# Antibody Fv design against a Flavobacteriaceae pYEATS domain-containing protein

Target sequence: MKATRFKINKGFENYNISQSYEYIGDDYWDWAVWIEAKKEDLEKIEFVTYNLHHTFINPVRVIKDRESKFKLETSGWGTFTIYAILTFTNNTIIQLEHELELEYPKKTLKSTKKK

Starting Fv: VH: QVQLVQSGAEVKKPGSSVKVSCKASGGTFSTQFSSWVRQAPGQGLEWMGRISPELGTANYAQKFQGRVTITADKSTSTAYMELSSLRSEDTAVYYCARDIHMRLMGERISLMAVWGQGTAVTVSS VL: DIQMTQSPSSLSASVGDRVTITCRASQSNSDRYSWYQQKPGKAPKLLIYAASNLLSGVPSRFSGSGSGTDFTLTITSLQPEDFATYYCQQGLIRSYTFGQGTKVEIK

The predicted pose of the binder on its target:
Amino acid sequence: MKATRFKINKGFENYNISQSYEYIGDDYWDWAVWIEAKKEDLEKIEFVTYNLHHTFINPVRVIKDRESKFKLETSGWGTFTIYAILTFTNNTIIQLEHELELEYPKKTLKSTKKK
Amino acid sequence: QVQLVQSGAEVKKPGSSVKVSCKASGGTFSTQFSSWVRQAPGQGLEWMGRISPELGTANYAQKFQGRVTITADKSTSTAYMELSSLRSEDTAVYYCARDIHMRLMGERISLMAVWGQGTAVTVSS
Amino acid sequence: DIQMTQSPSSLSASVGDRVTITCRASQSNSDRYSWYQQKPGKAPKLLIYAASNLLSGVPSRFSGSGSGTDFTLTITSLQPEDFATYYCQQGLIRSYTFGQGTKVEIK
Repeated sequence: MKATRFKINKGFENYNISQSYEYIGDDYWDWAVWIEAKKEDLEKIEFVTYNLHHTFINPVRVIKDRESKFKLETSGWGTFTIYAILTFTNNTIIQLEHELELEYPKKTLKSTKKK
Repeated sequence: QVQLVQSGAEVKKPGSSVKVSCKASGGTFSTQFSSWVRQAPGQGLEWMGRISPELGTANYAQKFQGRVTITADKSTSTAYMELSSLRSEDTAVYYCARDIHMRLMGERISLMAVWGQGTAVTVSS
Repeated sequence: DIQMTQSPSSLSASVGDRVTITCRASQSNSDRYSWYQQKPGKAPKLLIYAASNLLSGVPSRFSGSGSGTDFTLTITSLQPEDFATYYCQQGLIRSYTFGQGTKVEIK
């Protein structure tokens, strides 16, 4: 008797999209996203396909560099949902999504006292 | 309509420093990035660095780290590039350039659409 | 930093010729390429941005194409004013890189 294989959400729990950003002025940010996972789990990924907002140049980006954790680096001004398709070495896939977050630098508040 | 006017040609001795100015008229100087590019005689273009006038922060090409300082004065709409410890290899024309605003695209494109006239710097003994 | 390699480094052509210049990037995670024209004694002039978009006022005989690591500038009918040096350029986080240039000379 063969065991029935269940579709498991456990792959999603092992993998996250992480981001970083830096405000560079003129309402632009340098930003990056990558796959955050244990090294053994990263080894199971063959490549990652990121789907970006349609206003990006060539918005479908294929990243094969495991050493960088499949990092995508770019620069822009808008926020949107990034979709990542993880293609595994056994040809299975999972899709993750990430809401890109870009924040302006915090400003120093000036205290003003009435006379 | 942005226009960039640079300071005049300079002759320098090895070991000294040079500071080139780039005055902007028109556009939004306080927010637009300013880049510096040089070109040695008979050679190609070489990006040196850029500054955000809004933040007062600069990024430099690795080759020039430690020798170049790029600054901006918002009150005069002027960017400056200073190169220290000059050598004969620093003989070049130095250009300033500004990005244009292309907000229809979500991705920032490196796009130097407006250039100064160039400043010739000769380093000789 | 990304390395940008242009090919050829120079070429000779006649008025009316079709000219093709290629640019290869050392890594592929952006199609943010631009092409510049420079004549002797003059500042560079932007022609094409985002690989294939002509800047306003640039003649339609200029075109750009490519993606990933390989990008091409084409002049479909070379004119006397097109004899110049052409540079590709890519901008990434913290640095911009130019190709070494391609000099287009009259045959």

The site on the target spans strand residues E22–G25, Y28, D30, R61 and E73–G76, and loop residues D26, D27, H53, T55–N58, W77, G78 and F80. Numbering is sequential along each chain, and antibody residues are marked heavy-chain or light-chain. All structures and outcomes here are predicted, and none is measured.

## 1. Light-chain 92

The first candidate changes L to R at light-chain position 92, a CDR-L3 residue without steady target contact. Versus the starting design, it is predicted to bind far worse. No reliable complex emerges, and the contacts offer no explanation.

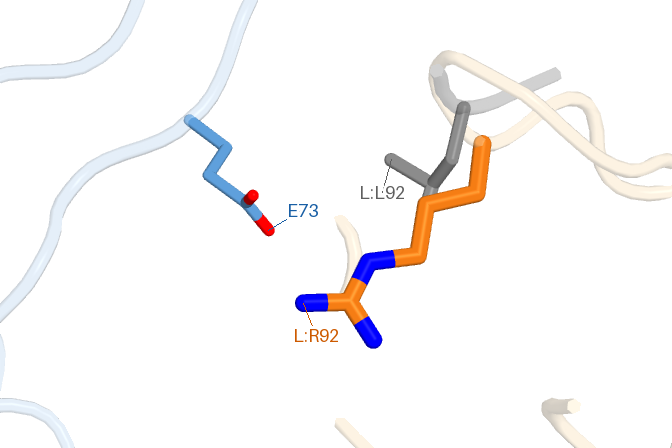
Light-chain L to R at position 92 near target E73, with the old side chain gray, the new one orange and target residues blue. Only one of the repeated predictions is pictured each time, with dashes for its possible hydrogen bonds; the description keeps to bonds found in a majority of the models.

## 2. Heavy-chain 55, light-chain 30 and 32

Heavy-chain position 55 (CDR-H2) goes from L to F, light-chain 30 from S to N and light-chain 32 from R to F. The leucine rests on target Y23–G25, the serine grazes R61, and the arginine grazes I57, T74 and S75. When these mutations enter the working design, predicted binding declines sharply. The placement is uncertain, and their effects cannot be separated.

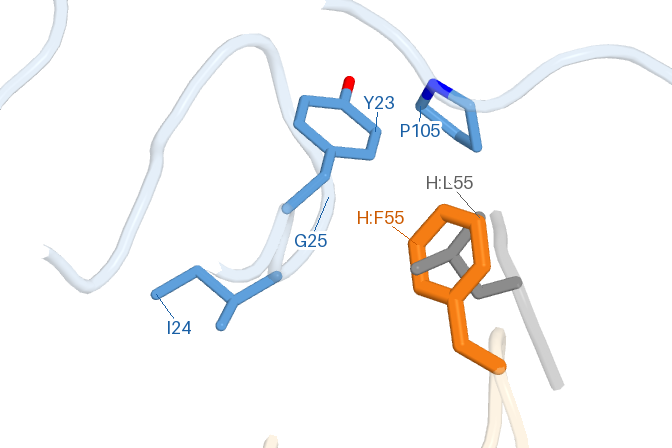
Heavy-chain L to F at position 55, with target Y23, I24 and G25.

## 3. Heavy-chain 104, 106 and 109

This CDR-H3 candidate has L to I at position 104, G to M at 106 and I to F at 109. The leucine brushes target T55, the glycine makes backbone hydrogen bonds with T55 and W77, and the isoleucine contacts I57. For predicted binding, the combination is beneficial, and it becomes the working design.

Positions 104 and 109 keep their partners, while heavy-chain M106 nestles against target H53, F56, W77 and F80. Filling this aromatic pocket plausibly outweighs the lost hydrogen bonds to target T55 and I57, although no mutation is isolated.

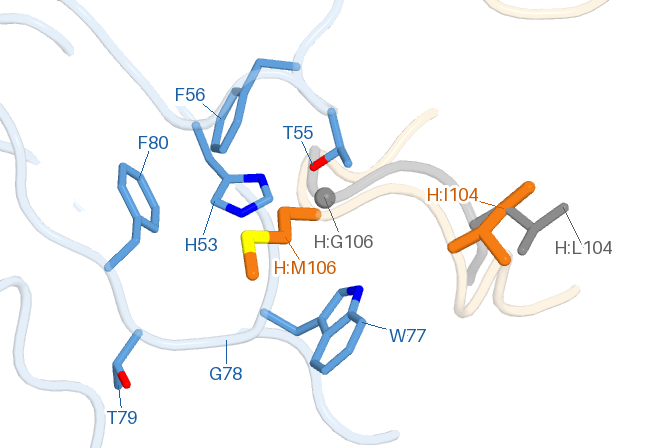
Heavy-chain G to M at position 106 and L to I at 104, with target H53, T55, F56, W77 and F80.

## 4. Light-chain 31

D to W at light-chain position 31 (CDR-L1) replaces a hydrogen-bond partner of target N58. Versus the working design, it is predicted to bind about equally well and is not kept. The indole lies against target N58 and R61, perhaps offsetting the lost bond.

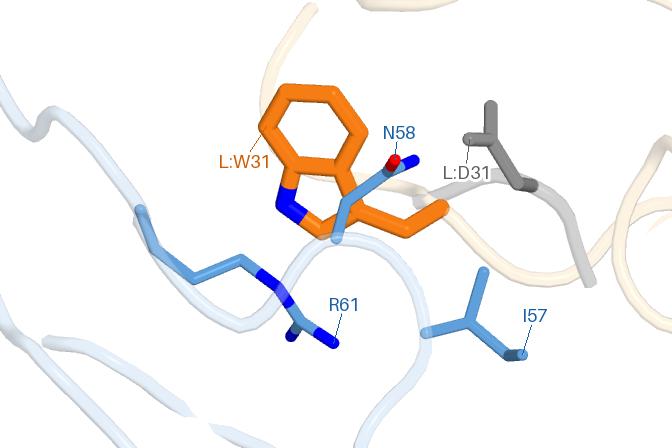
Light-chain D to W at position 31, with target I57, N58 and R61.

## 5. Heavy-chain 33 and 108, light-chain 32

The mutations are heavy-chain F to N at position 33 (CDR-H1) and R to F at 108, with light-chain R to S at 32. The original residues respectively cover target I24–D26, contact I24, Y28 and S75, and hydrogen-bond to T74. When all three are introduced, modelled binding falls steeply. No dependable arrangement remains, possibly because three supports change at once.

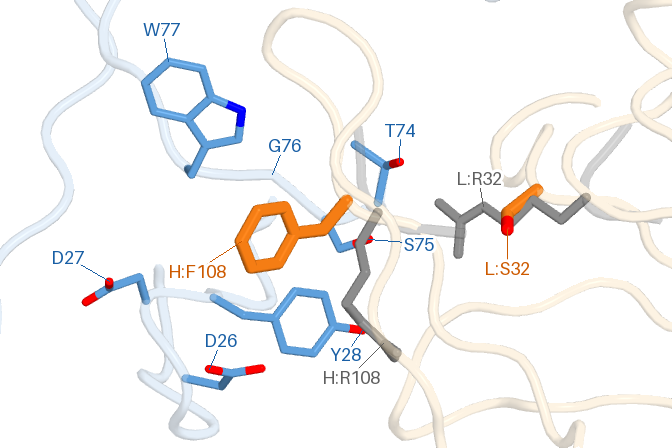
Heavy-chain R to F at position 108 and light-chain R to S at 32, with target Y28, T74 and S75.

## 6. Light-chain 29 and 31

N to D at light-chain position 29, which lacks steady contact, accompanies D to W at 31, the partner of target N58. The pair is predicted to benefit binding and is carried forward. The tryptophan lies on target I57 and N58, while the new aspartate stays unengaged. Since the tryptophan alone is neutral, the gain seems to require light-chain D29, perhaps because it restores the loop's negative charge.

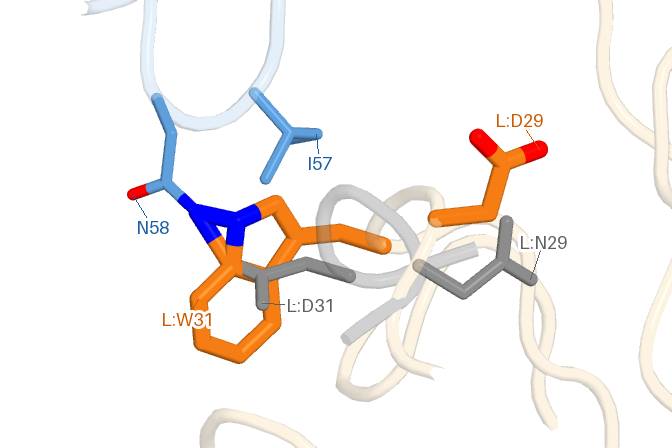
Light-chain D to W at position 31 and N to D at 29, with target I57 and N58.

## 7. Heavy-chain 33 and 108

F to W at heavy-chain position 33 alters the ring over target I24–D26, and R to K at 108 alters a contact with I24, Y28 and S75. Versus the working design, this candidate is predicted to bind worse. The tryptophan engages only target I24, adding a hydrogen bond, and the lysine loses I24 and one bond to S75. Even conservative replacements may fit less closely here.

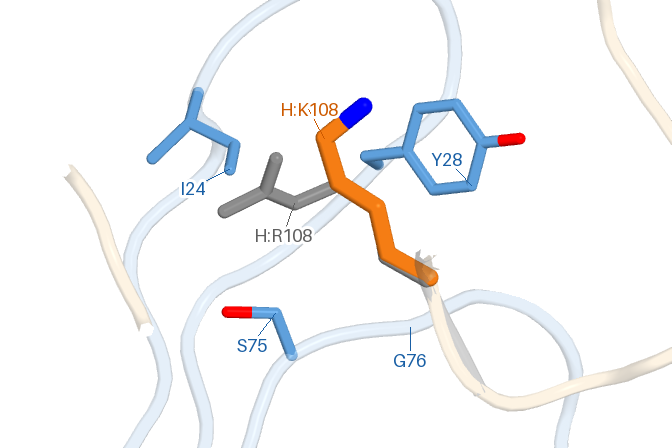
Heavy-chain R to K at position 108, with target I24, Y28 and S75.

## 8. Heavy-chain 106

M to L at heavy-chain position 106 changes the side chain against target H53, F56 and F80. When it is introduced, predicted binding improves, and the working design adopts it. Leucine retains the backbone bonds and also presses against target W77. Its branched, less flexible shape probably fills the pocket more snugly.

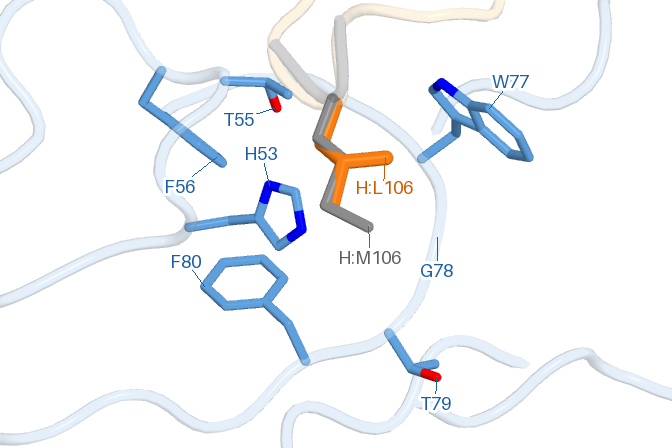
Heavy-chain M to L at position 106, with target H53, F56, W77 and F80.

## 9. Heavy-chain 106

L to E at heavy-chain position 106 replaces the leucine among the target's four aromatic rings. For predicted binding, this is strongly detrimental. Glutamate hydrogen-bonds to target T55 and the W77 and G78 backbone but abandons H53 and F80. These bonds probably cannot repay the cost of burying a charge.

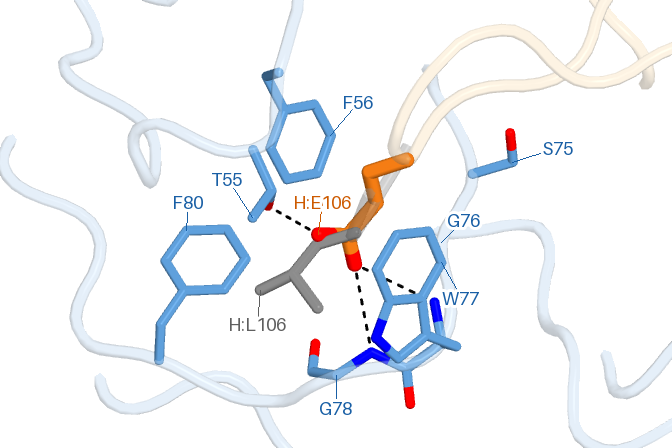
Heavy-chain L to E at position 106, with target T55, F56, W77 and G78.

## 10. Heavy-chain 52, 103 and 105

Heavy-chain position 52 goes from S to N, 103 from R to N and 105 from M to G. The serine skims target I24 and G25, the arginine forms a salt bridge with D27, and the methionine rests on T55 and I57. Versus the working design, the candidate is expected to bind much worse. The asparagines hydrogen-bond to target I24 and Y28, but the salt bridge and methionine packing vanish, likely a poor exchange.

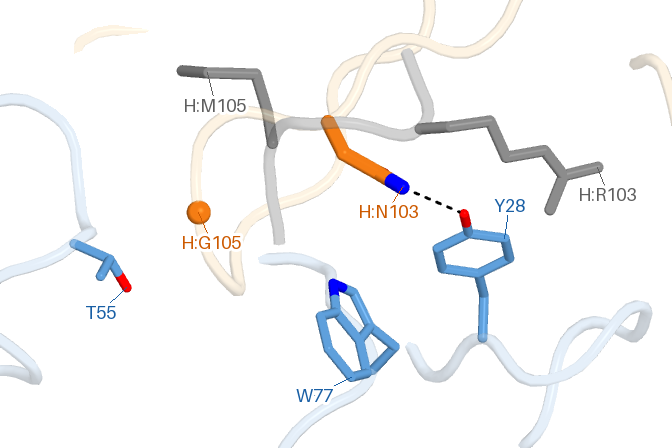
Heavy-chain R to N at position 103 and M to G at 105, with target Y28, T55 and W77 and the old binder superimposed on the new pose.

## 11. Heavy-chain 52 and 106, light-chain 92

Heavy-chain S to N at position 52, beside target I24, and L to M at 106, in the pocket, join light-chain L to R at the unengaged position 92. When they are introduced, computed binding drops sharply. No trustworthy complex forms, echoing the light-chain arginine's effect alone and making it the leading suspect.

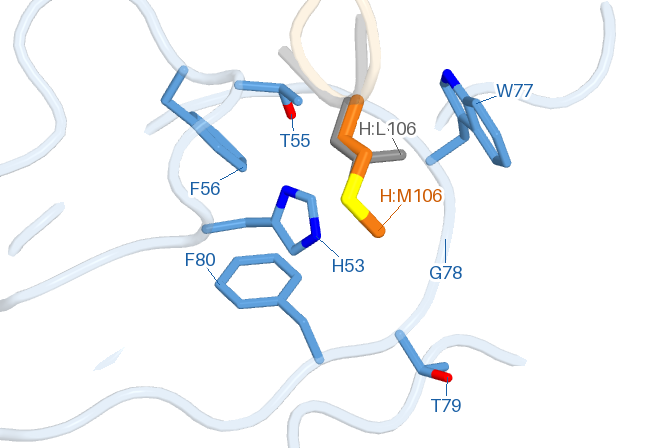
Heavy-chain L to M at position 106, with target H53, F56, W77 and F80.

## 12. Heavy-chain 106, light-chain 33

L to M at heavy-chain pocket position 106 is paired with Y to L at light-chain 33, which has no steady target contact. The pair is detrimental to predicted binding. Methionine loses the packing against target W77 and the bond to T55. This fits the earlier preference for leucine, though the light-chain mutation may contribute.

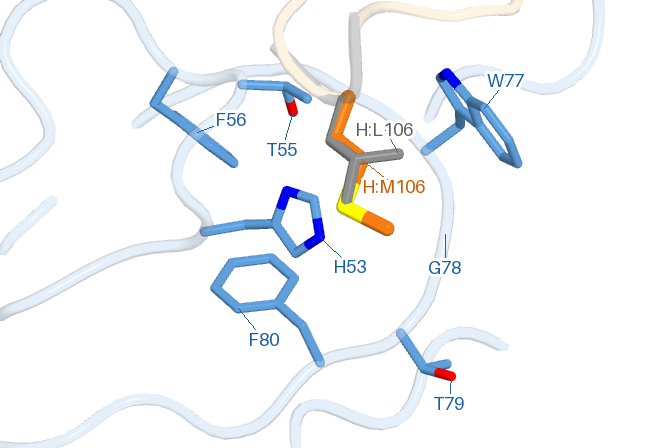
Heavy-chain L to M at position 106, with target T55, F56, W77 and F80.

## 13. Heavy-chain 105, light-chain 93

M to G at heavy-chain position 105 removes the side chain on target T55 and I57, while I to M at light-chain 93 alters a contact with D30, E73 and T74. Versus the working design, predicted binding is far weaker. The new methionine misses target T74, and heavy-chain F33 loses G25 and D26, as in candidate 10. The shared glycine may loosen CDR-H3, but it is never tested alone.

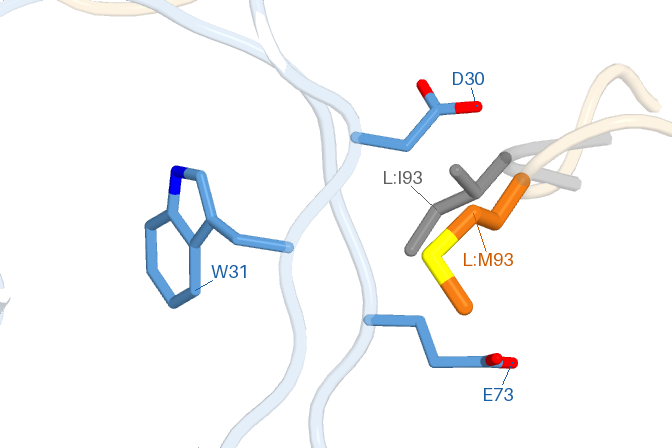
Light-chain I to M at position 93, with target D30 and E73 and the old binder superimposed on the new pose.

## 14. Heavy-chain 33, 54 and 106

The heavy-chain mutations are F to E at position 33, over target I24–D26; E to M at 54, which hydrogen-bonds to Y23 and D26; and L to W at 106, in the pocket. When they are introduced, modelled binding declines greatly. The antibody shifts, and heavy-chain positions 33, 54 and 55 disengage. Tryptophan misses target H53 and F80 and may be too bulky, while glutamate may be repelled by D26.

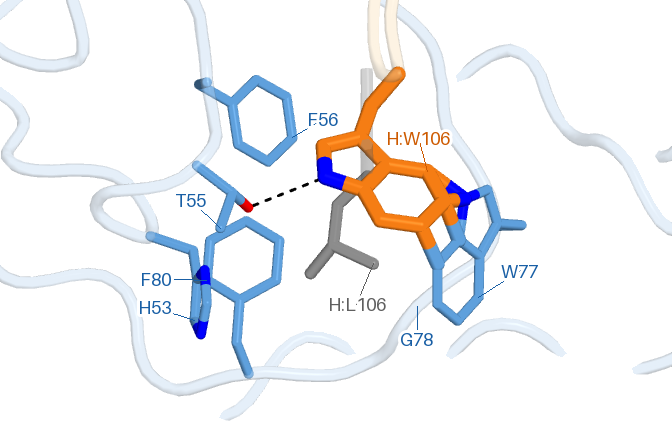
Heavy-chain L to W at position 106, with target H53, T55, F56, W77 and F80.

## 15. Heavy-chain 31

T to H at heavy-chain position 31 (CDR-H1) replaces a contact with target D26. For predicted binding, it is roughly neutral, and the working design stands. Histidine only grazes that aspartate, suggesting the contact contributes little.

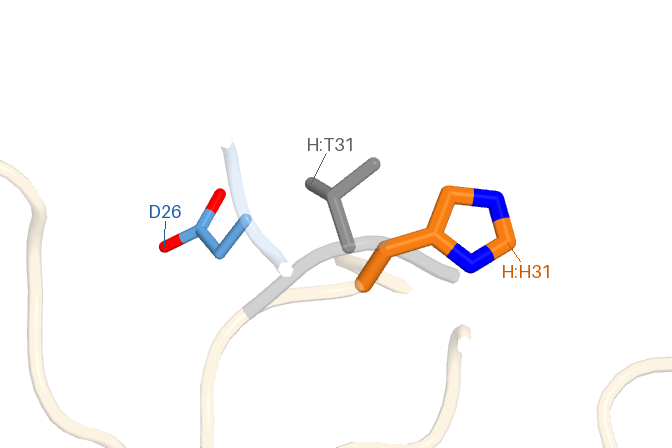
Heavy-chain T to H at position 31, with target D26.

## 16. Heavy-chain 103, 104 and 108

This candidate has heavy-chain R to V at position 103, I to H at 104 and R to W at 108. The original residues respectively pair with target D27, brush T55, and lie along Y28 and S75. Versus the working design, it is predicted to bind far worse. No credible placement emerges, conceivably because two positive charges disappear near an acidic loop.

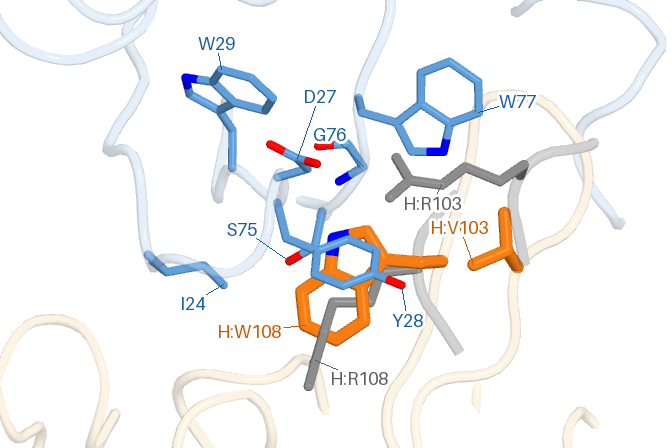
Heavy-chain R to W at position 108 and R to V at 103, with target D27, Y28 and S75.

## The final design and the target's preferences

Candidate 8 is the best overall, with a confidently modelled interface and far better predicted binding than the start. It carries heavy-chain I104, L106 and F109 and light-chain D29 and W31.

Final Fv: VH: QVQLVQSGAEVKKPGSSVKVSCKASGGTFSTQFSSWVRQAPGQGLEWMGRISPELGTANYAQKFQGRVTITADKSTSTAYMELSSLRSEDTAVYYCARDIHMRIMLERFSLMAVWGQGTAVTVSS VL: DIQMTQSPSSLSASVGDRVTITCRASQSDSWRYSWYQQKPGKAPKLLIYAASNLLSGVPSRFSGSGSGTDFTLTITSLQPEDFATYYCQQGLIRSYTFGQGTKVEIK

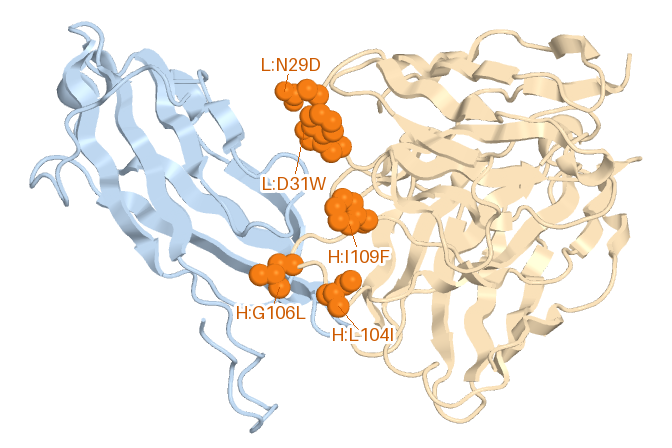
The final complex, target pale blue and binder pale orange, with side chains that differ from the start as orange spheres.

The predictions favor a medium-sized hydrophobic side chain, preferably leucine, at heavy-chain position 106, facing target H53, F56, W77 and F80. Around it, CDR-H3 makes backbone hydrogen bonds to target T55, S75 and W77. Heavy-chain M105 and F109 and light-chain W31 supply nonpolar cover for target I57, with the tryptophan favored alongside light-chain D29.

On evidence from combined mutations, the predictions also favor retaining heavy-chain F33, E54 and L55 along target Y23–D26, heavy-chain R103 opposite D27, heavy-chain R108 along Y28, and light-chain R32 and I93 at T74. Salt bridges from heavy-chain E107 to target R61 and from light-chain R94 to E22 and D30 complete the interface, although neither residue is varied. The predictions most clearly disfavor glutamate in the pocket and arginine at light-chain 92, and more tentatively tryptophan at heavy-chain 106 and glycine at heavy-chain 105.